Substitutions in a nanobody against an ATP synthase delta/epsilon domain

The surface covered by the binder consisted mostly of β-strands, with a few loop residues, and mixed nonpolar side chains with polar and charged ones. It belonged to an ATP synthase F1 complex delta/epsilon subunit N-terminal domain-containing protein from the Patescibacteria group. Every structure and binding effect described here was predicted by computation, not measured.

Target sequence: MAVQNTFHLVVASVGEKRFDGPAVSVTFPGTDGELTVLAHHEPFVTTLKAGTITIRGGEDGAKNIPIEGGVLEVSGNRAVVLL

Starting nanobody (VHH): QVQLQESGGGLVQPGGSLRLSCAASGRLSRNSLPSWFRQAPGKEREFVAVASHIGGSTFYADSVQGRFTVSRDDAKNTVYLQMNSLKPEDTAVYYCAIFDFPSDDSITVYWGQGTQVTVSS

Co-folded model of the target and the binder:
Amino acid sequence: MAVQNTFHLVVASVGEKRFDGPAVSVTFPGTDGELTVLAHHEPFVTTLKAGTITIRGGEDGAKNIPIEGGVLEVSGNRAVVLL
Amino acid sequence: QVQLQESGGGLVQPGGSLRLSCAASGRLSRNSLPSWFRQAPGKEREFVAVASHIGGSTFYADSVQGRFTVSRDDAKNTVYLQMNSLKPEDTAVYYCAIFDFPSDDSITVYWGQGTQVTVSS
């Protein structure tokens, strides 16, 4: 059995978590261009523009979350999106 | 359980300044992610600022960039929002939010009650 490398993703706005779970890869609509995060990615923070967050390999398979913008922080094998 | 208390709101003239504070009553992890949001009358709540623990980095909504400064004092469990060059468009209820990471597999979000900021002559 292969163990997939995963990281913890939370996508949240005031009063609501839009996603909270494991992911294999996640693609974000960064203000400087599309970017993809994998497990154990080096720490960084960036802003997001309107677009779609695409979450792959998680508990429920691929998921798409439309957003109007926000902030992404990656560290400690986790990613947090504040909308 | 962590409770957040905002203070520092009020009435100010355009071009003026205010400093908001958000004090947390309880223990937060070292990796907590304090942020500010606001909600203007008749509008959806929007992101304002976040103070990341990564290299002391701060990030802002485009509408406040260059005018607002977020900072944190981890020893006092307090986050601040310095608001300069205030405009009528900044009128809103400002909310403190802190995203806390008590373990690698969990994220807890704490919200304040809000403080009113009114920019009007």
């Amino acid at each position: 059995m292969a163990v997939q490398n995963t990281f913890h993703l939370v996508v949240a706005s005031v009063g609501e978590k839009r996603f909270d779970g494991p992911a294999v890869s996640v693609t974000f609509p960064g203000t400087d261009g599309e970017l993809t995060v994998l497990a154990h990615h080096e720490p960084f923070v960036t802003t997001l523009k309107a677009g779609t967050i695409t979450i792959r390999g998680g508990e429920d398979g691929a998921k798409n979350i439309p957003i109007e913008g926000g902030v992404l922080e990656v560290s400690g094998n986790r990613a947090v999106v504040l909308l | 359980q962590v409770q957040l208390q905002e203070s520092g709101g009020g009435l100010v003239q355009p071009g003026g300044s205010l400093r908001l504070s958000c004090a947390a009553s309880g223990r937060l992890s070292r990796n907590s992610l304090p942020s500010w949001f606001r909600q203007a009358p008749g509008k959806e709540r929007e992101f304002v600022a976040v103070a990341s623990h990564i290299g002391g980095s701060t990030f802002y909504a485009d509408s406040v960039q260059g005018r607002f400064t977020v900072s944190r004092d981890d020893a006092k469990n307090t986050v601040y929002l310095q608001m300069n060059s205030l405009k009528p468009e900044d009128t809103a209820v400002y909310y403190c939010a802190i995203f806390d990471f008590p373990s690698d597999d969990s994220i807890t979000v704490y919200w304040g009650q809000g403080t009113q900021v009114t920019v009007s002559s």

Numbering runs sequentially along each chain rather than by an antibody scheme. Target residues are labelled as such, and all others belong to the binder. Each variant was built on the baseline, the best design up to that point, and compared with it.

1. S52G and F99Y altered CDR2 and CDR3 together. S52 had hydrogen-bonded to target E73, and F99 had packed against target A12, V80 and L82. For this pair, predicted binding was lower, and no reliable pose emerged. Removing a hydrogen-bonding hydroxyl or adding one to a nonpolar patch could each have been responsible.

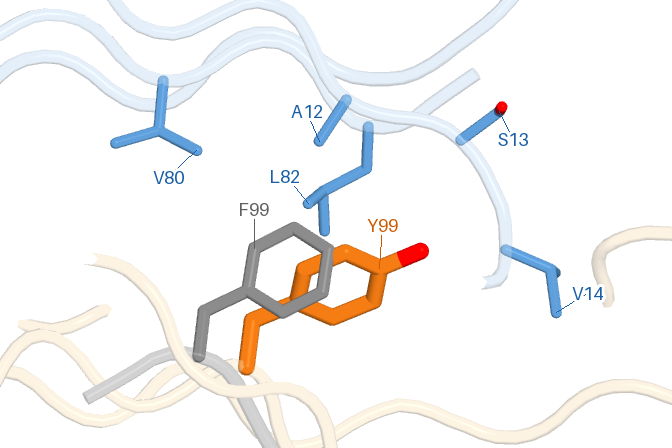
F99Y beside target A12, V80 and L82, with the old side chain gray, the new one orange and target residues blue. Throughout, dashed lines are the polar contacts of just the one model drawn; the text follows the consensus of the predictions, so the two can differ.

2. F99L replaced the ring lying against target A12, V80 and L82 with a smaller aliphatic group. With it included, the binder was predicted to track the baseline closely. Leucine kept target V80 and L82 but lost A12, suggesting that this position did not need an aromatic ring.

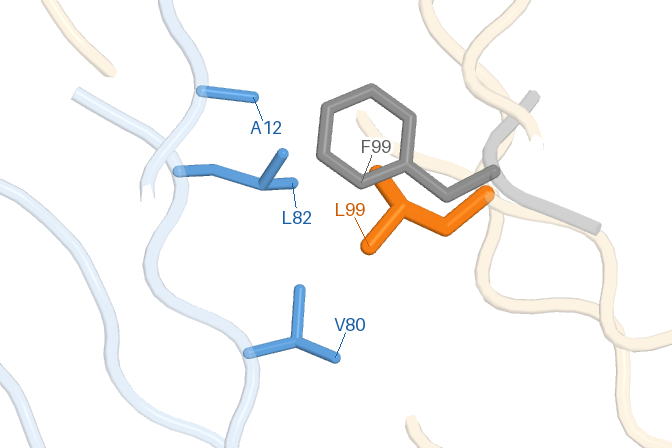
F99L with target A12, V80 and L82.

3. L33Q put an amide in CDR1, where leucine had rested against target E73. Compared with the baseline, it produced looser predicted binding. The variant could not be placed with confidence. Glutamine can hydrogen-bond to glutamate, but a nonpolar side chain apparently suited this spot better, perhaps by supporting the neighbouring loops.

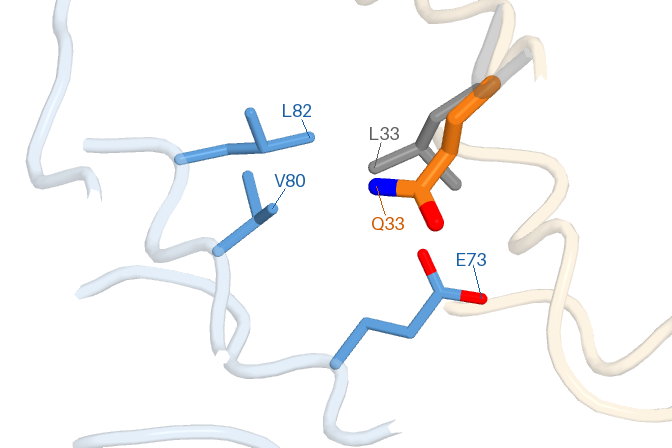
L33Q, laid onto the baseline's pose, with target E73, V80 and L82.

4. S52R and F99Y changed the serine bonded to target E73 and the ring on target A12, V80 and L82. This variant was predicted to perform worse than the baseline. Its pose was uncertain, so there was no evidence of a salt bridge from arginine to target E73. F99Y was shared with variant 1, but both variants also lost S52, leaving the cause unresolved.

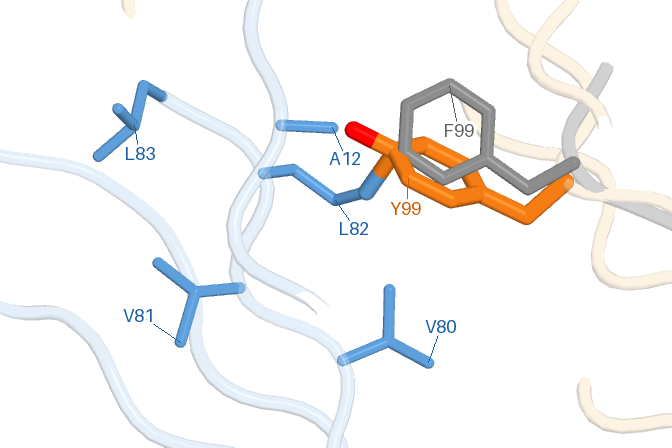
F99Y with target A12, V80 and L82.

5. I54V shortened a CDR2 residue touching target P43, E73 and S75, while D104N neutralized a CDR3 residue that grazed target H8 and R78. The binder bearing both was predicted to engage about as tightly as the baseline. V54 retained only target P43, and N104 brushed target H8. Framework R45 and W111 lost their packing on target V14 and S13, respectively, so these contacts seemed dispensable here.

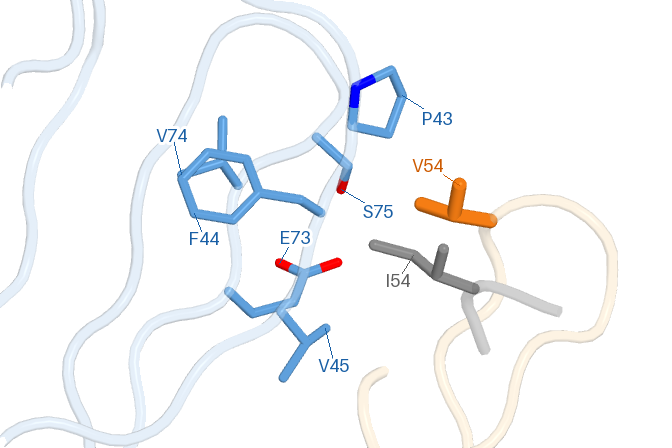
I54V with target P43, E73 and S75.

6. I54V alone removed one carbon from the side chain against target P43, E73 and S75. Predicted binding held steady. Valine made no lasting target contact, which suggested that the isoleucine's packing had contributed little.

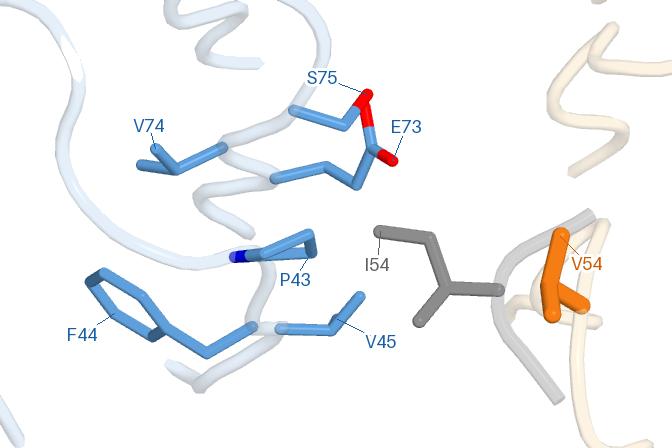
I54V near target P43, E73 and S75.

7. F59R exchanged a CDR2 ring on target V45 for a long, charged side chain. With it, the binder was expected to stay level with the baseline. Arginine still packed on target V45 and hydrogen-bonded to its backbone, while I107 lost a backbone bond to target K17. Arginine's aliphatic stem probably stood in for the ring.

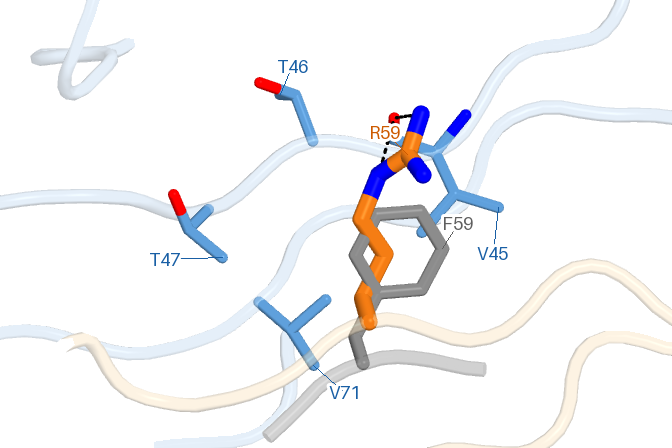
F59R with target V45, T47 and V71.

8. N31Y and L33N in CDR1 came with D104L in CDR3. N31 had grazed target R78, L33 had packed on target E73, and D104 had brushed target H8 and R78. Together they produced looser predicted binding, with no dependable pose. A polar amide at 33 echoed variant 3, although the other substitutions could also have contributed.

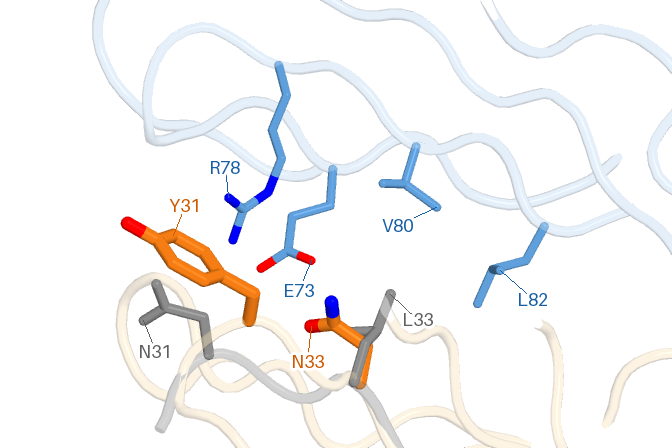
L33N and N31Y, laid onto the baseline's pose, with target E73, R78, V80 and L82.

9. D105P and I107T both lay in CDR3. D105 had only skimmed target H8, whereas I107 had packed on target H8 and V10 and made a backbone hydrogen bond to target K17. The variant was predicted to perform on par with the baseline. P105 bonded through its backbone to target H8. T107 kept target V10 and K17 and added a backbone bond to target D20, so polar contacts may have offset lost packing.

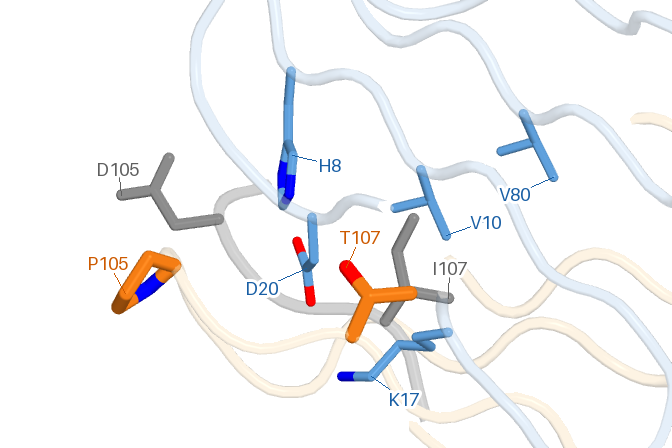
I107T and D105P with target H8, V10, K17 and D20.

10. N31G removed a CDR1 side chain that had lightly touched target R78. The binder was predicted to engage as tightly as the baseline. Glycine made no persistent contact, consistent with a peripheral position.

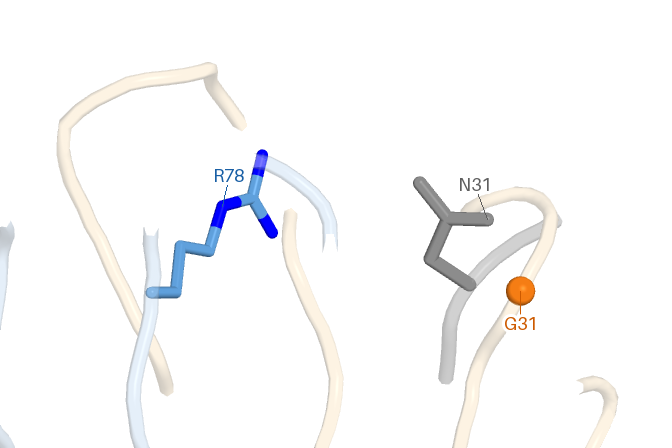
N31G near target R78.

11. G55L, F101Y and I107S came together. G55 in CDR2 had made no stable contact, F101 in CDR3 had packed on target R78 and V80, and I107 had touched target H8, V10 and K17. For this trio, predicted binding was higher, and it became the baseline. L55 covered target P43, F44 and V45, while I54 lost target P43. Y101 kept only target R78, and S107 hydrogen-bonded to target K17 through backbone and side chain. New nonpolar burial by leucine was a plausible cause, but no substitution was tested alone.

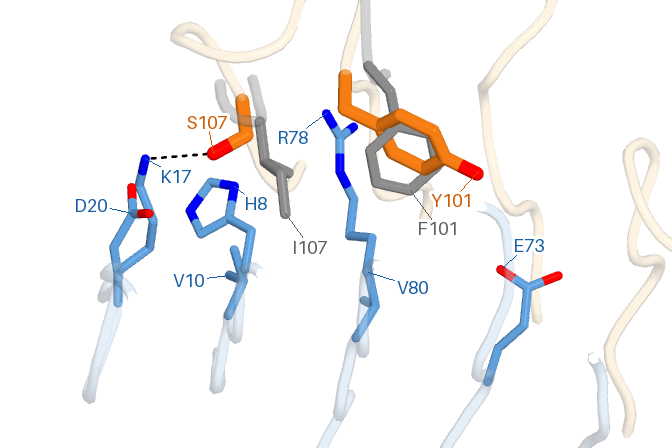
I107S and F101Y with target H8, V10, K17, R78 and V80.

12. F99V shrank the residue now lying on target V10, V80 and L82, and D105G removed a side chain with no steady contact. With both included, the binder was predicted to outbind the baseline, and both were carried forward. V99 held target V80 and L82, and G105 grazed target H8 and R78. Y101 gained target V80, and the backbones of P102 and S106 bonded to target R78, although S107 lost its bonds to target K17. A smaller side chain and a flexible glycine may together have let CDR3 settle differently.

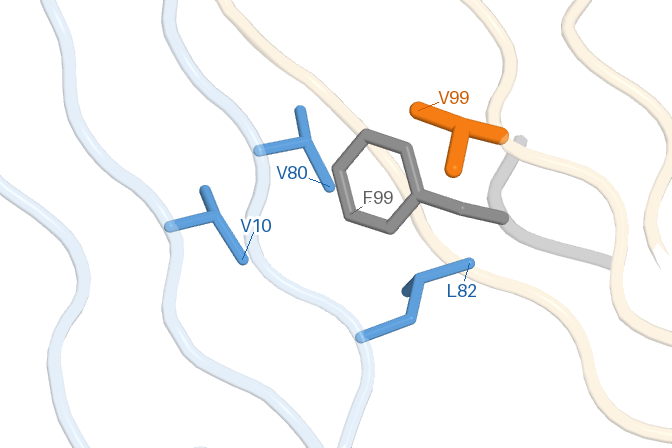
F99V with target V10, V80 and L82.

13. S35Y enlarged a CDR1 residue that skimmed target L82, while V50G removed a CDR2 side chain that skimmed target V45 and V71. The pair produced roughly equivalent predicted binding. Y35 packed on target V71 and L82 and hydrogen-bonded to target E73, while G50 made no lasting contact. L33 and S52 lost target E73 and L55 lost target P43, as I54 gained both and target F44. Contacts seemed to have been traded rather than added.

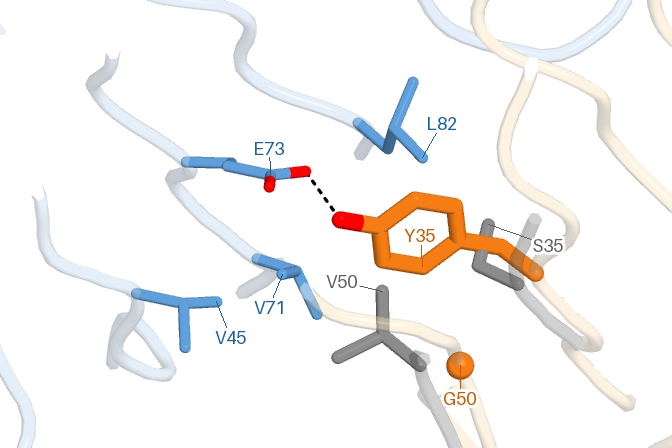
S35Y and V50G with target V45, V71, E73 and L82.

14. G105V and S107A altered CDR3, where G105 had grazed target H8 and R78 and S107 now rested on target V10. The variant was predicted to perform on par with the baseline. The backbones of V105 and A107 bonded to target H8 and K17, respectively, and S103 replaced P102 and S106 as backbone partner of target R78. The loop apparently had several comparable arrangements.

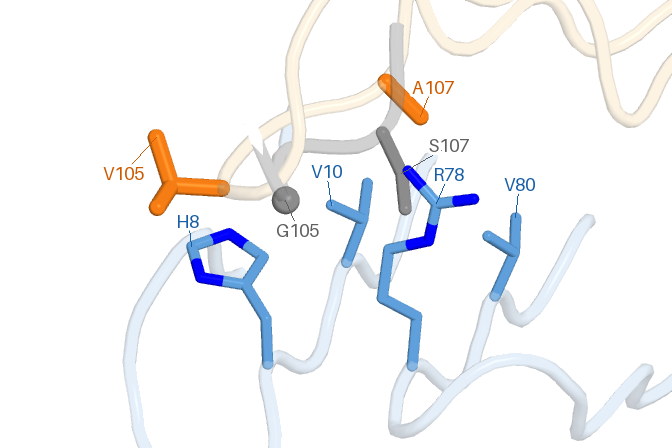
S107A and G105V with target H8, V10, R78 and V80.

15. V50W was paired with Y101E. V50 had lightly touched target V45 and V71, while Y101 had packed on target R78 and V80 and hydrogen-bonded to target E73 and, through its backbone, R78. The binder bearing both was predicted to engage less tightly than the baseline. W50 reached target V45, V71, E73 and L82 and bonded to E73, but E101 only brushed target R78 and V80. Backbone bonds shifted along CDR3, and W111 lost its bond to target S13. Losing the ring and placing an acid near target E73 may have outweighed the new contacts, though tryptophan crowding was also possible.

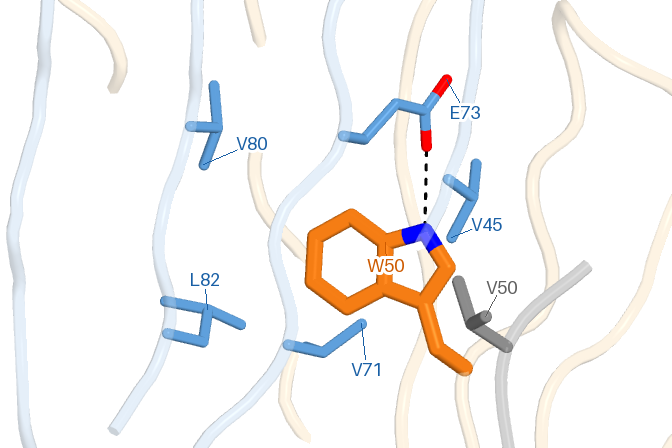
V50W with target V45, V71, E73 and L82.

16. I54V returned on this baseline, where isoleucine touched only target S75. Predicted binding was steady. Valine packed on target P43 and S75, again suggesting that either branched side chain served.

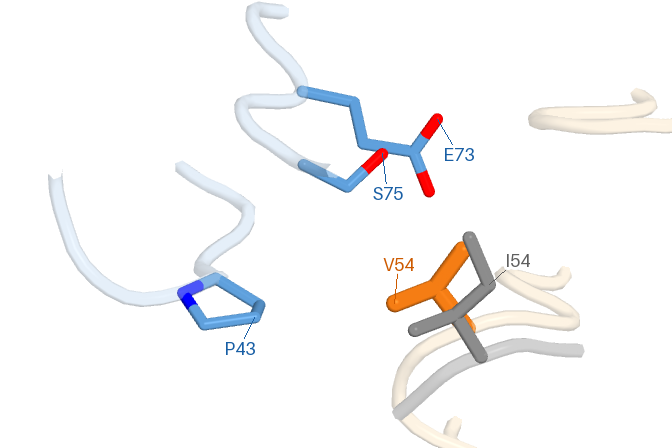
I54V with target P43, E73 and S75.

17. S57K lengthened a CDR2 residue that had made no stable target contact. With it, the binder was predicted to outbind the baseline by a wide margin, and it became the new baseline. Lysine packed on target V45, probably through its methylene chain. No salt bridge appeared, and this one contact did not fully explain so large a gain.

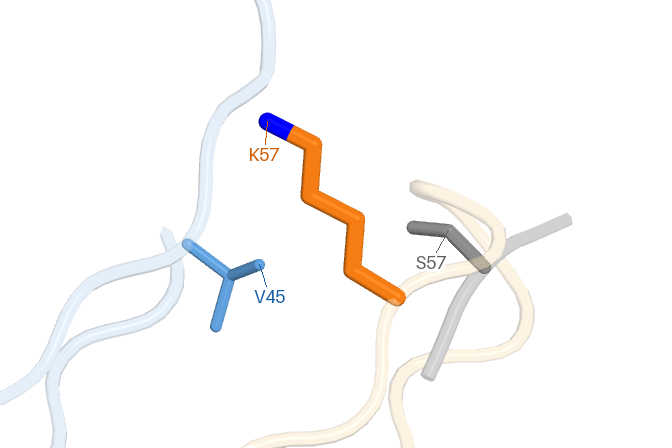
S57K with target V45.

18. G105A, S106P and T108E altered CDR3. G105 had grazed target H8 and R78, the S106 backbone had bonded to target R78, and T108 had made no steady contact. They produced far looser predicted binding. P106 lost its contact, Y101 stopped packing on target R78, and A105 and E108 merely brushed target R78 and K17, respectively. Framework E44 met target E68, a like charge. Proline restricts the backbone and lacks an amide hydrogen, so it may have disrupted the loop, but it was not tested alone.

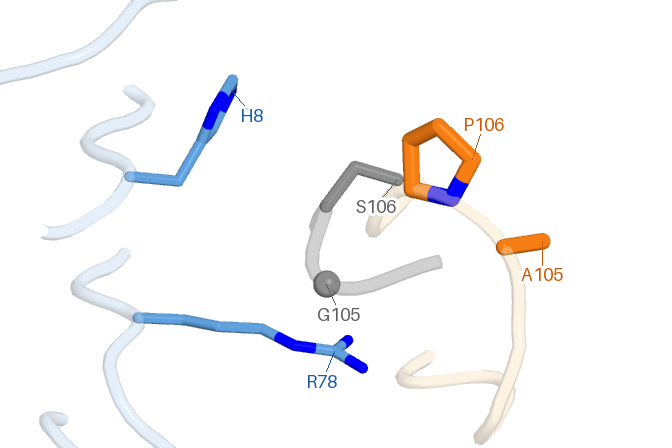
S106P and G105A with target H8 and R78.

19. V109T swapped a methyl for a hydroxyl in a CDR3 residue packed against target A12 and L82. The variant was predicted to perform far worse than the baseline. Threonine kept target L82 but lost A12, and E44 again met target E68. Since the two side chains have nearly the same shape, the likely cost was burying a polar group against a nonpolar surface.

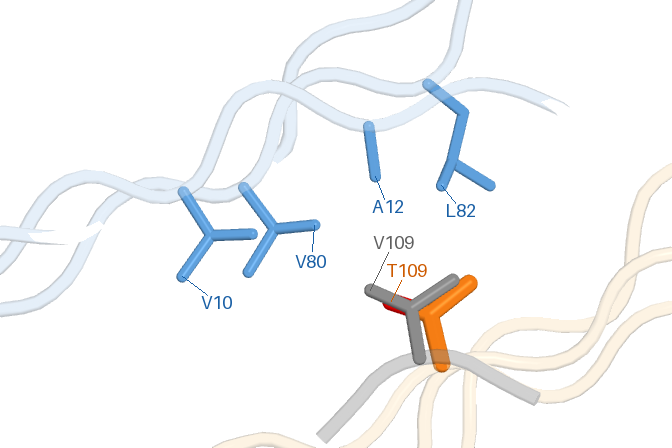
V109T with target V10, A12, V80 and L82.

The best design overall was variant 17, carrying G55L, S57K, F99V, F101Y, D105G and I107S. It was predicted to bind far better than the starting nanobody, with moderate confidence in the modelled interface.

Final sequence: QVQLQESGGGLVQPGGSLRLSCAASGRLSRNSLPSWFRQAPGKEREFVAVASHILGKTFYADSVQGRFTVSRDDAKNTVYLQMNSLKPEDTAVYYCAIVDYPSDGSSTVYWGQGTQVTVSS

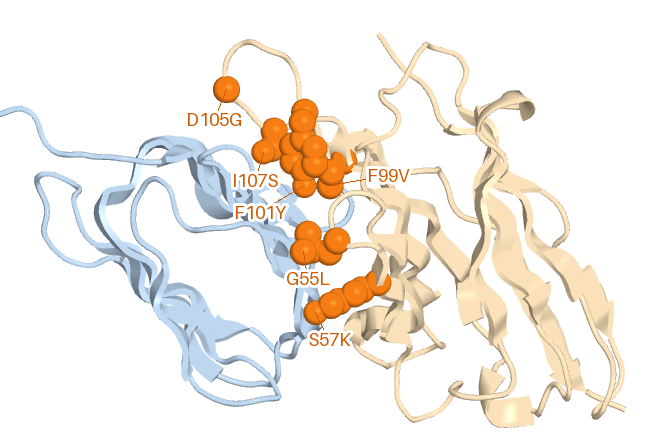
The final complex, with the target pale blue, the binder pale orange and side chains that differ from the start as orange spheres.

The predictions favored nonpolar cover for target A12, V80 and L82, supplied by valine at 109 and a hydrophobic residue at 99, which did not need to be aromatic. They also favored long side chains around target V45: lysine at 57, which had the clearest support, leucine at 55, and phenylalanine or arginine at 59. Target E73 took hydrogen bonds from S52 and Y101, and target R78 from the CDR3 backbone. Framework F37, R45, F47, Y95 and W111 extended the interface over target S13, V14, T47, V71, L82 and L83, but were never varied.

Positions 31, 54, 105 and 107 tolerated change. The predictions argued most directly against polar replacements at 109 and 33. With less certainty, because they came only in combinations, they also disfavored tyrosine at 99, glycine or arginine at 52, tryptophan at 50, glutamate at 101 or 108, and proline at 106.